Scientist: The surface our binder covers is a patch of helices and connecting loops, mixing acidic side chains with histidines and other aromatic rings. It belongs to a tetratricopeptide repeat protein from Bacteroidota.

The target sequence, possibly a single domain, is: MKTYEEFLDTIKQSTPPKELSTHLLALWYDANNDWDKAHKYVDGPTDPTSHWIHAYLHRKEGDMANADYWYKRADKVRPDISLDEEWALIAKKLISLTR

The starting design, a 76-residue minibinder, is: SEEDMKALKSLLKQAKAAIKSMRANGPTKESLMAAGVILRKAKSLAKGSKLEAEYKRLHKQYLALKALGVAQGIPL

Computed backbone of the complex, before any changes:
């Protein structure tokens, strides 16, 4: 995945591109309103980015206690920005790392 | 609609039963995830309905059970 805009275009597809990382797959399923499948991609891994997405998903469902647990593990605090802005922030960071 | 209200009542009944079972037997990852699916389905049907307050009460009870599971070491 080369650009954020290219990733956004994939959200319109019925299935995710095969080349997406597990992090991008979690964001793809979240954008397609499948919270449970998005959560599954981040529920096992121990890296800080998986913890960040995990925290975001719990913030989205209104579980602030669990969200704060995972934000802490990602070395972050729960942000004041909107859920959509946080999703975009995570996606842009992930795509910049694959250049 | 009458169909939406019937579906919502069924989902809330299932959520109540799941919460009752988890309180009696302790939450598991599986029971918390299953209850989460039920409540996410109920959320859109409950918005603006006569049963929205009941949905919100059950959702809070569910979140308390999740907090208990996390404190007991269940990864959620």
């Amino acid at each position: 995945m080369k650009t954020y805009e290219e990733f956004l275009d994939t959200i319109k597809q019925s299935t995710p591109p095969k080349e997406l990382s597990t992090h991008l797959l979690a964001l793809w399923y979240d954008a397609n309103n499948d919270w449970d499948k998005a959560h599954k991609y981040v529920d096992g891994p121990t890296d800080p980015t998986s913890h960040w997405i995990h925290a975001y998903l719990h913030r989205k469902e209104g579980d602030m206690a669990n969200a704060d647990y995972w934000y802490k593990r990602a070395d972050k605090v729960r942000p004041d920005i909107s859920l959509d802005e946080e999703w975009a922030l995570i996606a842009k960071k992930l795509i910049s790392l694959t250049r | 609609s009458e169909e939406d209200m019937k579906a919502l009542k069924s989902l809330l009944k299932q959520a109540k039963a799941a919460i009752k079972s988890m309180r009696a037997n302790g939450p598991t990852k599986e029971s918390l995830m299953a209850a989460g699916v039920i409540l996410r389905k109920a959320k859109s049907l409950a918005k603006g309905s006569k049963l929205e307050a009941e949905y919100k009460r059950l959702h809070k009870q569910y979140l308390a059970l999740k907090a208990l599971g996390v404190a007991q070491g269940i990864p959620l």

How do they meet?

Colleague: All structures and binding effects here come from computation, and none is an experimental measurement. On binder helix 2, Lys29 forms a salt bridge with target Asp43, Val37 rests against target Asp36, and Arg40 lies on target Trp35 while pairing with Asp36 and Glu61. On binder helix 3, Leu63 touches target Asp63, and Lys66 engages target His58, Glu61 and Asp63. The backbone of the binder's terminal Leu76 hydrogen-bonds to target His39, His54 and His58.

Scientist: Each trial makes swaps in the incumbent, the best binder so far. What happens with V37N and R40A?

Colleague: Computed binding goes down, and no reliable pose emerges. Alanine cannot supply the arginine's salt bridges to target Asp36 and Glu61, a plausible cause, though the swaps are not separated.

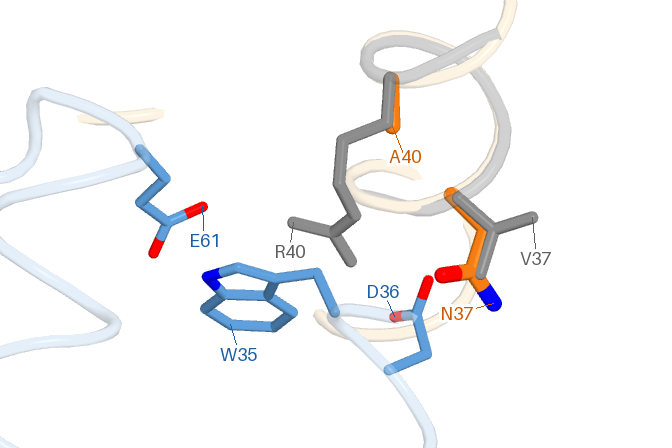
R40A and V37N overlaid on the earlier pose near target Trp35, Asp36 and Glu61, with old side chains gray, new ones orange and target residues blue. Each close-up shows one of several predicted models, with close polar atoms joined by dashes; the text goes by what most predictions agree on, which may be fewer bonds.

Scientist: What about V37H with K66Y?

Colleague: The pair is predicted to impair binding. Tyrosine lacks the charge that pairs binder Lys66 with target Glu61 and Asp63, but the binder's placement is uncertain and either swap could be responsible.

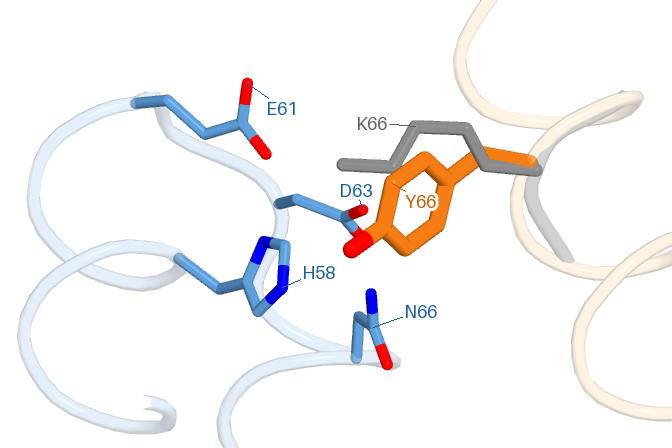
K66Y overlaid on the earlier pose near target His58, Glu61, Asp63 and Asn66.

Scientist: And R40P alone?

Colleague: Computed binding drops, leaving no dependable pose. Proline gives up the arginine's charge and its reach toward target Trp35, and may also distort binder helix 2.

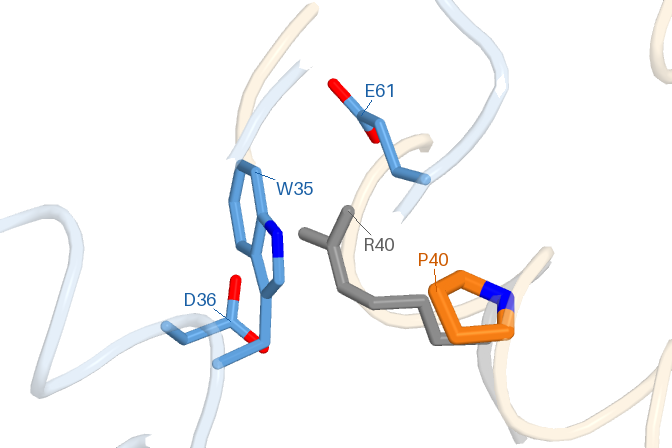
R40P overlaid on the earlier pose near target Trp35, Asp36 and Glu61.

Scientist: How do K29S and V70A fare?

Colleague: Predicted binding is about the same. The salt bridge to target Asp43 disappears, while binder Ala70 only grazes target Ala65 and Asn66. New packing elsewhere, including binder Met33 against target His39, may compensate.

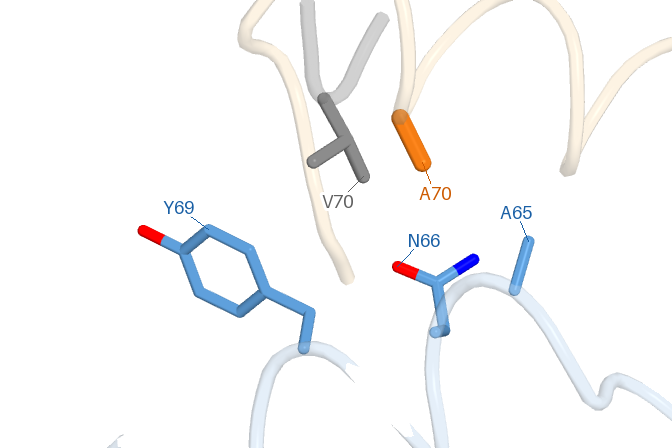
V70A with target Ala65, Asn66 and Tyr69.

Scientist: What do H59R and K66H do on helix 3?

Colleague: They are predicted to impair binding, and the pose is unreliable. Binder His59 only brushes target Glu61 beforehand. A mostly neutral histidine at 66 would poorly reproduce the lysine's salt bridges, though its effect is not isolated.

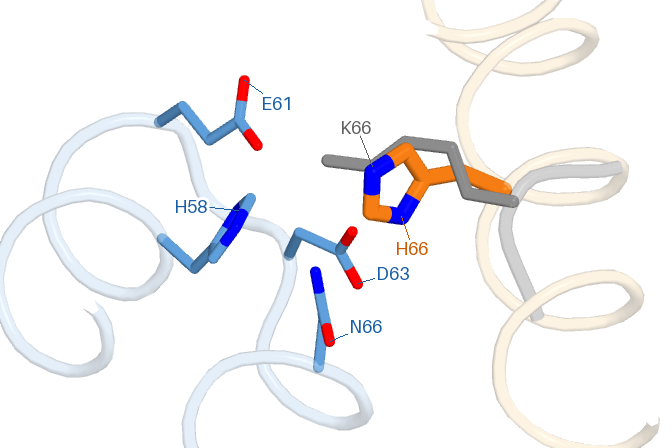
K66H with target His58, Glu61, Asp63 and Asn66.

Scientist: And K29A with L76Y?

Colleague: Computed binding holds roughly steady. The bridge to target Asp43 goes again. Binder Tyr76 keeps the backbone hydrogen bonds, adds one to target Asn66, and lies against target His39 and His58, without a net advantage.

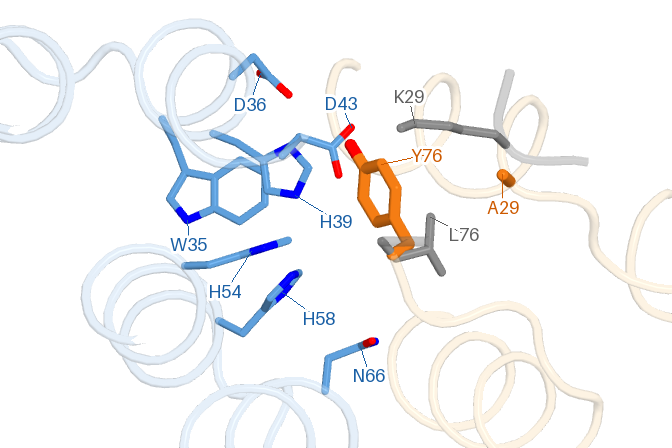
L76Y and K29A with target residues including His39, Asp43, His58 and Asn66.

Scientist: What about K29L with R40A?

Colleague: Computed binding falls, with no trustworthy pose. Both swaps remove salt-bridging groups. Since other trials tolerate losing binder Lys29, the loss of its Arg40 is the likelier cause.

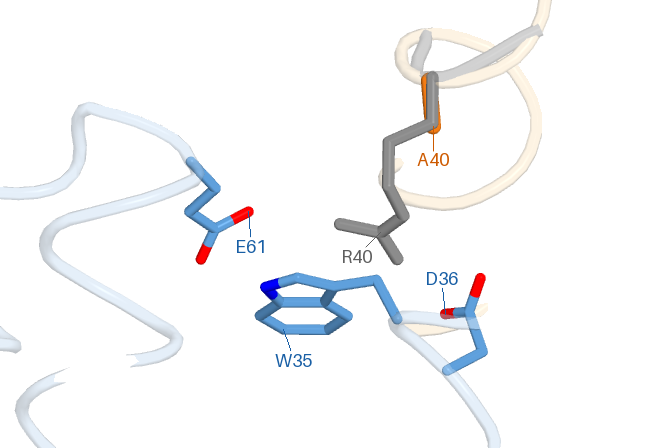
R40A overlaid on the earlier pose near target Trp35, Asp36 and Glu61.

Scientist: What follows from A64E and L68K?

Colleague: Predicted binding is essentially unchanged. Neither helix 3 position makes lasting contact with the target, before or after. The starting design remains the incumbent.

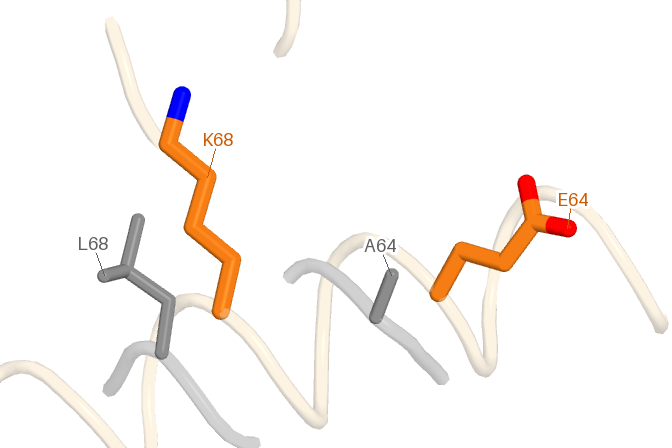
A64E and L68K, with no target residue near enough to draw.

Scientist: How about V37N with P75I?

Colleague: This pair is predicted to improve binding, and both swaps carry forward. Binder Asn37 still touches target Asp36 and adds a hydrogen bond that valine's side chain cannot make. In the binder's tail, Ile75 meets target Trp70, whereas proline has no stable contact, and Leu76 gains a backbone bond to target Asn66. Either swap could supply the benefit.

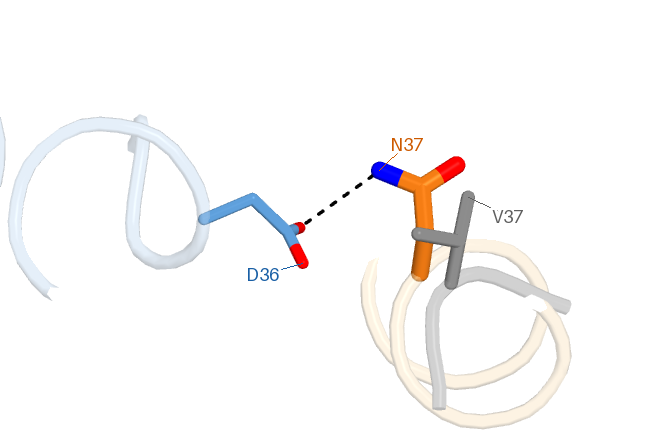
V37N with target Asp36.

Scientist: What do K29R and L76V do to that incumbent?

Colleague: Computed binding goes down. Binder Arg29 preserves the bridge to target Asp43, but the backbone at binder position 76 loses bonds to target His58, Asn66 and Trp70, keeping His54 and picking up His39. Valine, branched close to the backbone, may seat the tail less well.

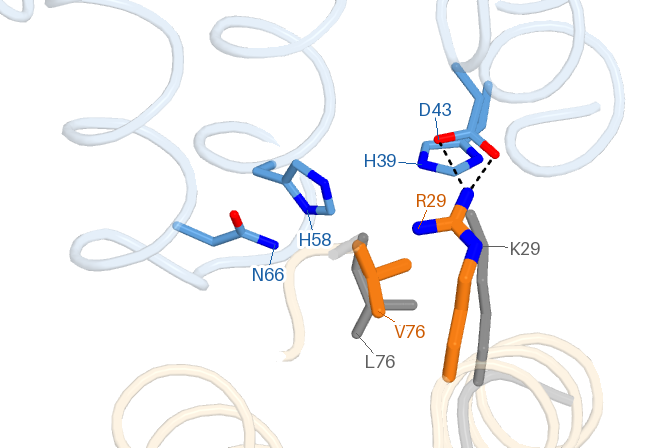
L76V and K29R with target His39, Asp43, His58 and Asn66.

Scientist: And M33R by itself, on helix 2?

Colleague: It is predicted to impair binding. Methionine rests on target His39, while arginine hydrogen-bonds to it, touches target Lys40 and pairs with Asp43. However, binder Asn37 and Arg40 lose their polar links to target Asp36, which apparently outweighs those gains.

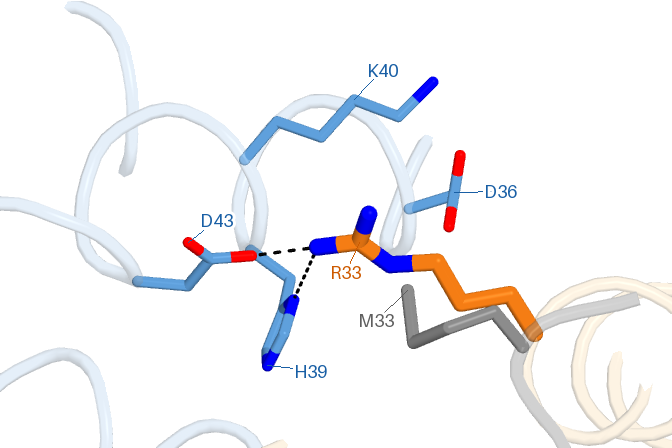
M33R with target Asp36, His39, Lys40 and Asp43.

Scientist: What does Y62W do on helix 3?

Colleague: Computed binding goes up, making this the incumbent. Tyrosine scarcely reaches target Glu61, whereas tryptophan settles against it, so the larger ring probably covers that surface better. Binder Lys66 meanwhile loses its hydrogen bond to target His58.

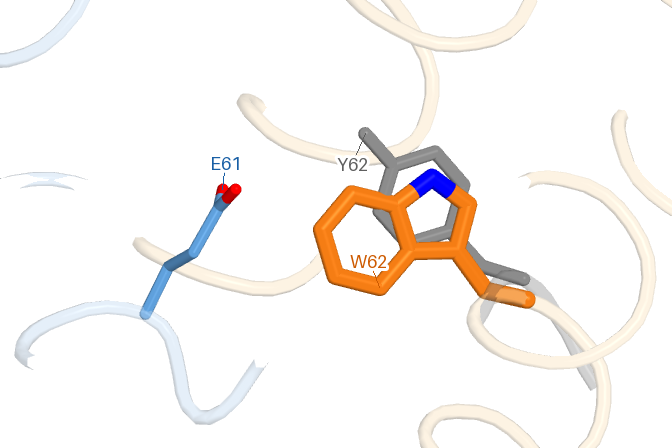
Y62W with target Glu61.

Scientist: How do M33H and I75W fare?

Colleague: Together they are predicted to impair binding. Binder His33 retains contact with target His39, but binder position 75 moves from target Trp70 to Asn66 and Tyr69. Binder His59 and Leu63 lose contacts along target Glu61 to Asp63, suggesting that helix 3 shifts.

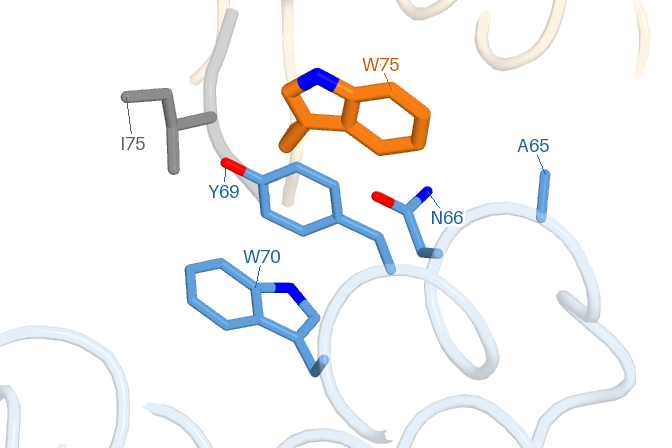
I75W with target Ala65, Asn66, Tyr69 and Trp70.

Scientist: What about M33R now that the binder has Trp62?

Colleague: Computed binding goes down sharply. Arginine again trades packing against target His39 for a hydrogen bond and pairs with target Asp43, while binder Arg40 loses its bridge to target Asp36. The repetition suggests that the new arginine disrupts that neighbouring interaction.

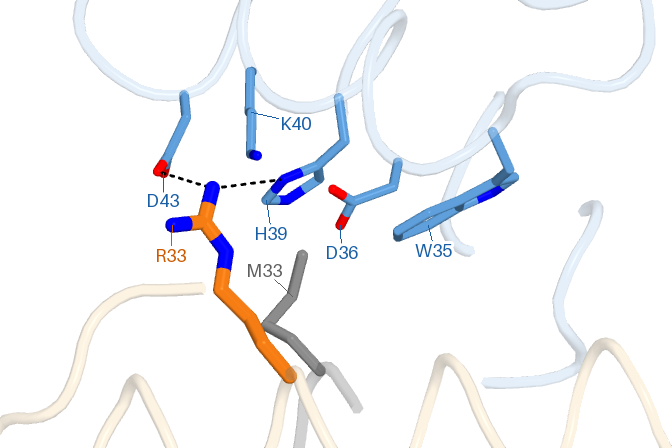
M33R with target Trp35, Asp36, His39, Lys40 and Asp43.

Scientist: And R23Q with K66A?

Colleague: They are predicted to improve binding greatly, and both join the incumbent. Position 23, on binder helix 1, has no lasting target contact either way. Binder Ala66 gives up the bridges to target Glu61 and Asp63, yet binder Trp62, Leu63 and Val70 gain packing against target Asp63, Gly62 and Ala65, respectively. A small side chain may let helix 3 sit closer, although K66A is not tested alone.

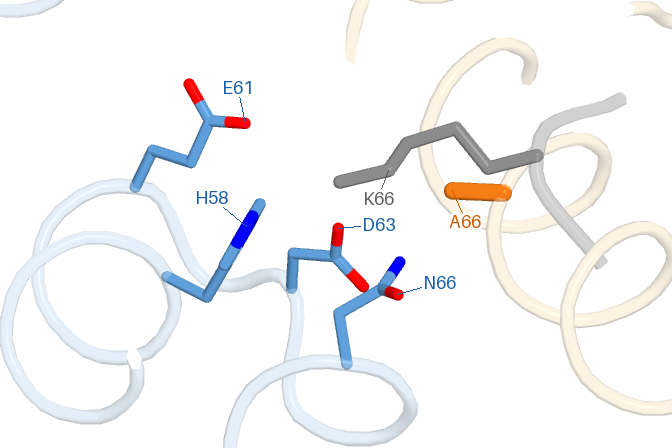
K66A with target His58, Glu61, Asp63 and Asn66.

Scientist: What does I75L change?

Colleague: Computed binding stays about level, so the incumbent keeps isoleucine. Leucine retains contact with target Tyr69 but loses Trp70, suggesting some latitude in how an aliphatic group meets these rings.

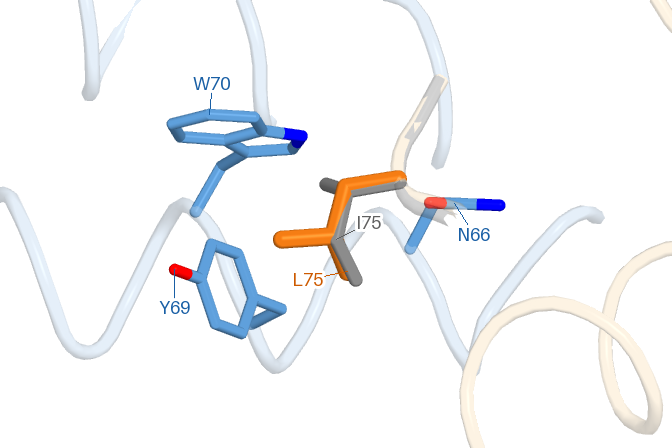
I75L with target Asn66, Tyr69 and Trp70.

Scientist: How about W62H with A66I?

Colleague: Computed binding falls steeply. Neither new residue maintains target contact, and binder Val70 loses its packing against target Ala65 and Asn66. A smaller ring at binder position 62, extra bulk at 66, or both may unseat helix 3.

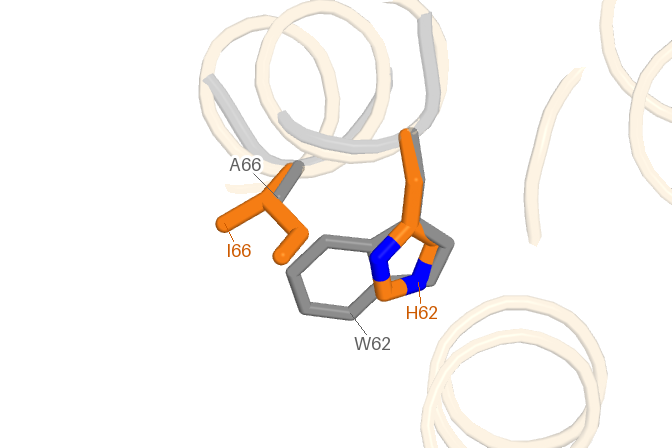
W62H and A66I, with the old binder overlaid on the new pose and no target residue near enough to draw.

Scientist: What happens with M33A and R40H?

Colleague: Predicted binding hardly changes, and the incumbent stays. Binder His40 still lies on target Trp35 and replaces the salt bridges to Asp36 and Glu61 with hydrogen bonds, which may explain why it is tolerated. Binder Ala33 loses contact with target His39, and binder Asn37 its hydrogen bond to target Asp36, among other losses. The contacts do not explain why these cost so little.

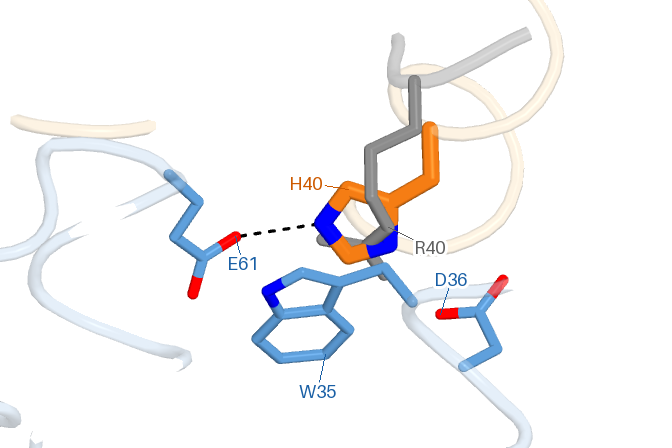
R40H with target Trp35, Asp36 and Glu61.

Scientist: And A66G?

Colleague: Computed binding is much the same, so alanine stays. Glycine still skims target Asn66 but no longer Asp63. Binder Trp62 loses its packing against target Glu61 and Asp63, so those contacts alone may not explain tryptophan's benefit.

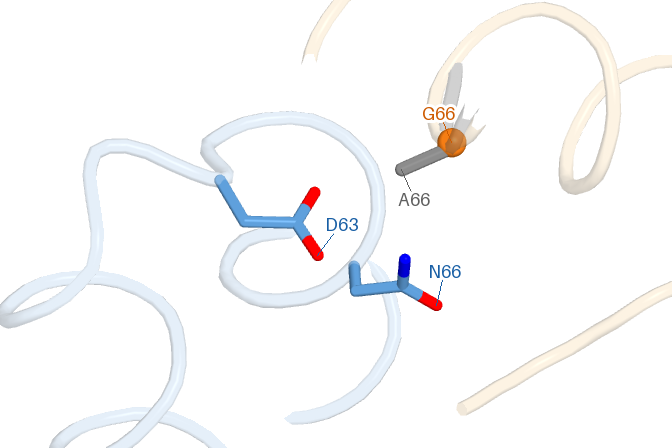
A66G with target Asp63 and Asn66.

Scientist: Which design is best overall?

Colleague: The one carrying R23Q, V37N, Y62W, K66A and P75I. Its computed binding is far above the starting design's, and its interface is confidently modelled.

Its sequence is: SEEDMKALKSLLKQAKAAIKSMQANGPTKESLMAAGNILRKAKSLAKGSKLEAEYKRLHKQWLALAALGVAQGIIL

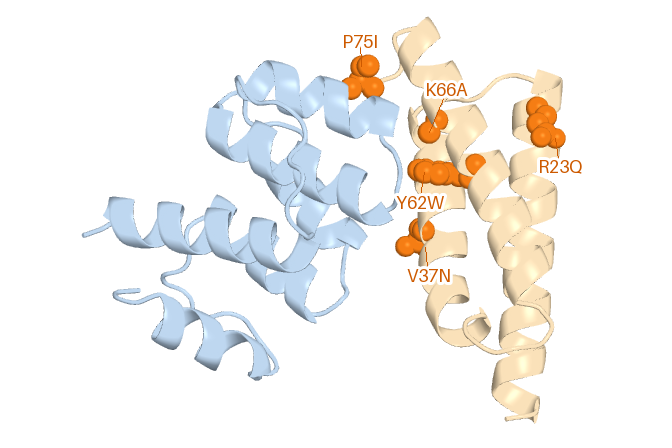
The final complex, with the target pale blue, the binder pale orange and side chains that differ from the start as orange spheres.

Scientist: So what does this target want from a binder?

Colleague: On binder helix 2, the predictions favor a residue at 40 that both covers target Trp35 and bonds to Asp36 and Glu61. Arginine does this, and histidine is tolerated alongside M33A. Binder Asn37 offers a further hydrogen bond to target Asp36, while the salt bridge from binder Lys29 appears dispensable.

On binder helix 3, they favor tryptophan at 62 and a small residue at 66, with Leu63 and Val70 lying along the target stretch from Gly62 to Asn66. Close fit seems to matter more here than pairing every charge. In the binder's tail, they favor isoleucine or leucine at 75 against the target's aromatic rings, and leucine or tyrosine at 76, with its backbone bonded to the target's histidines and Asn66.

The predictions argue against arginine at binder position 33 and proline at 40. With less certainty, because the swaps come in pairs, they also disfavor alanine at 40, bulky residues at 66, histidine at 62, tryptophan at 75 and valine at 76.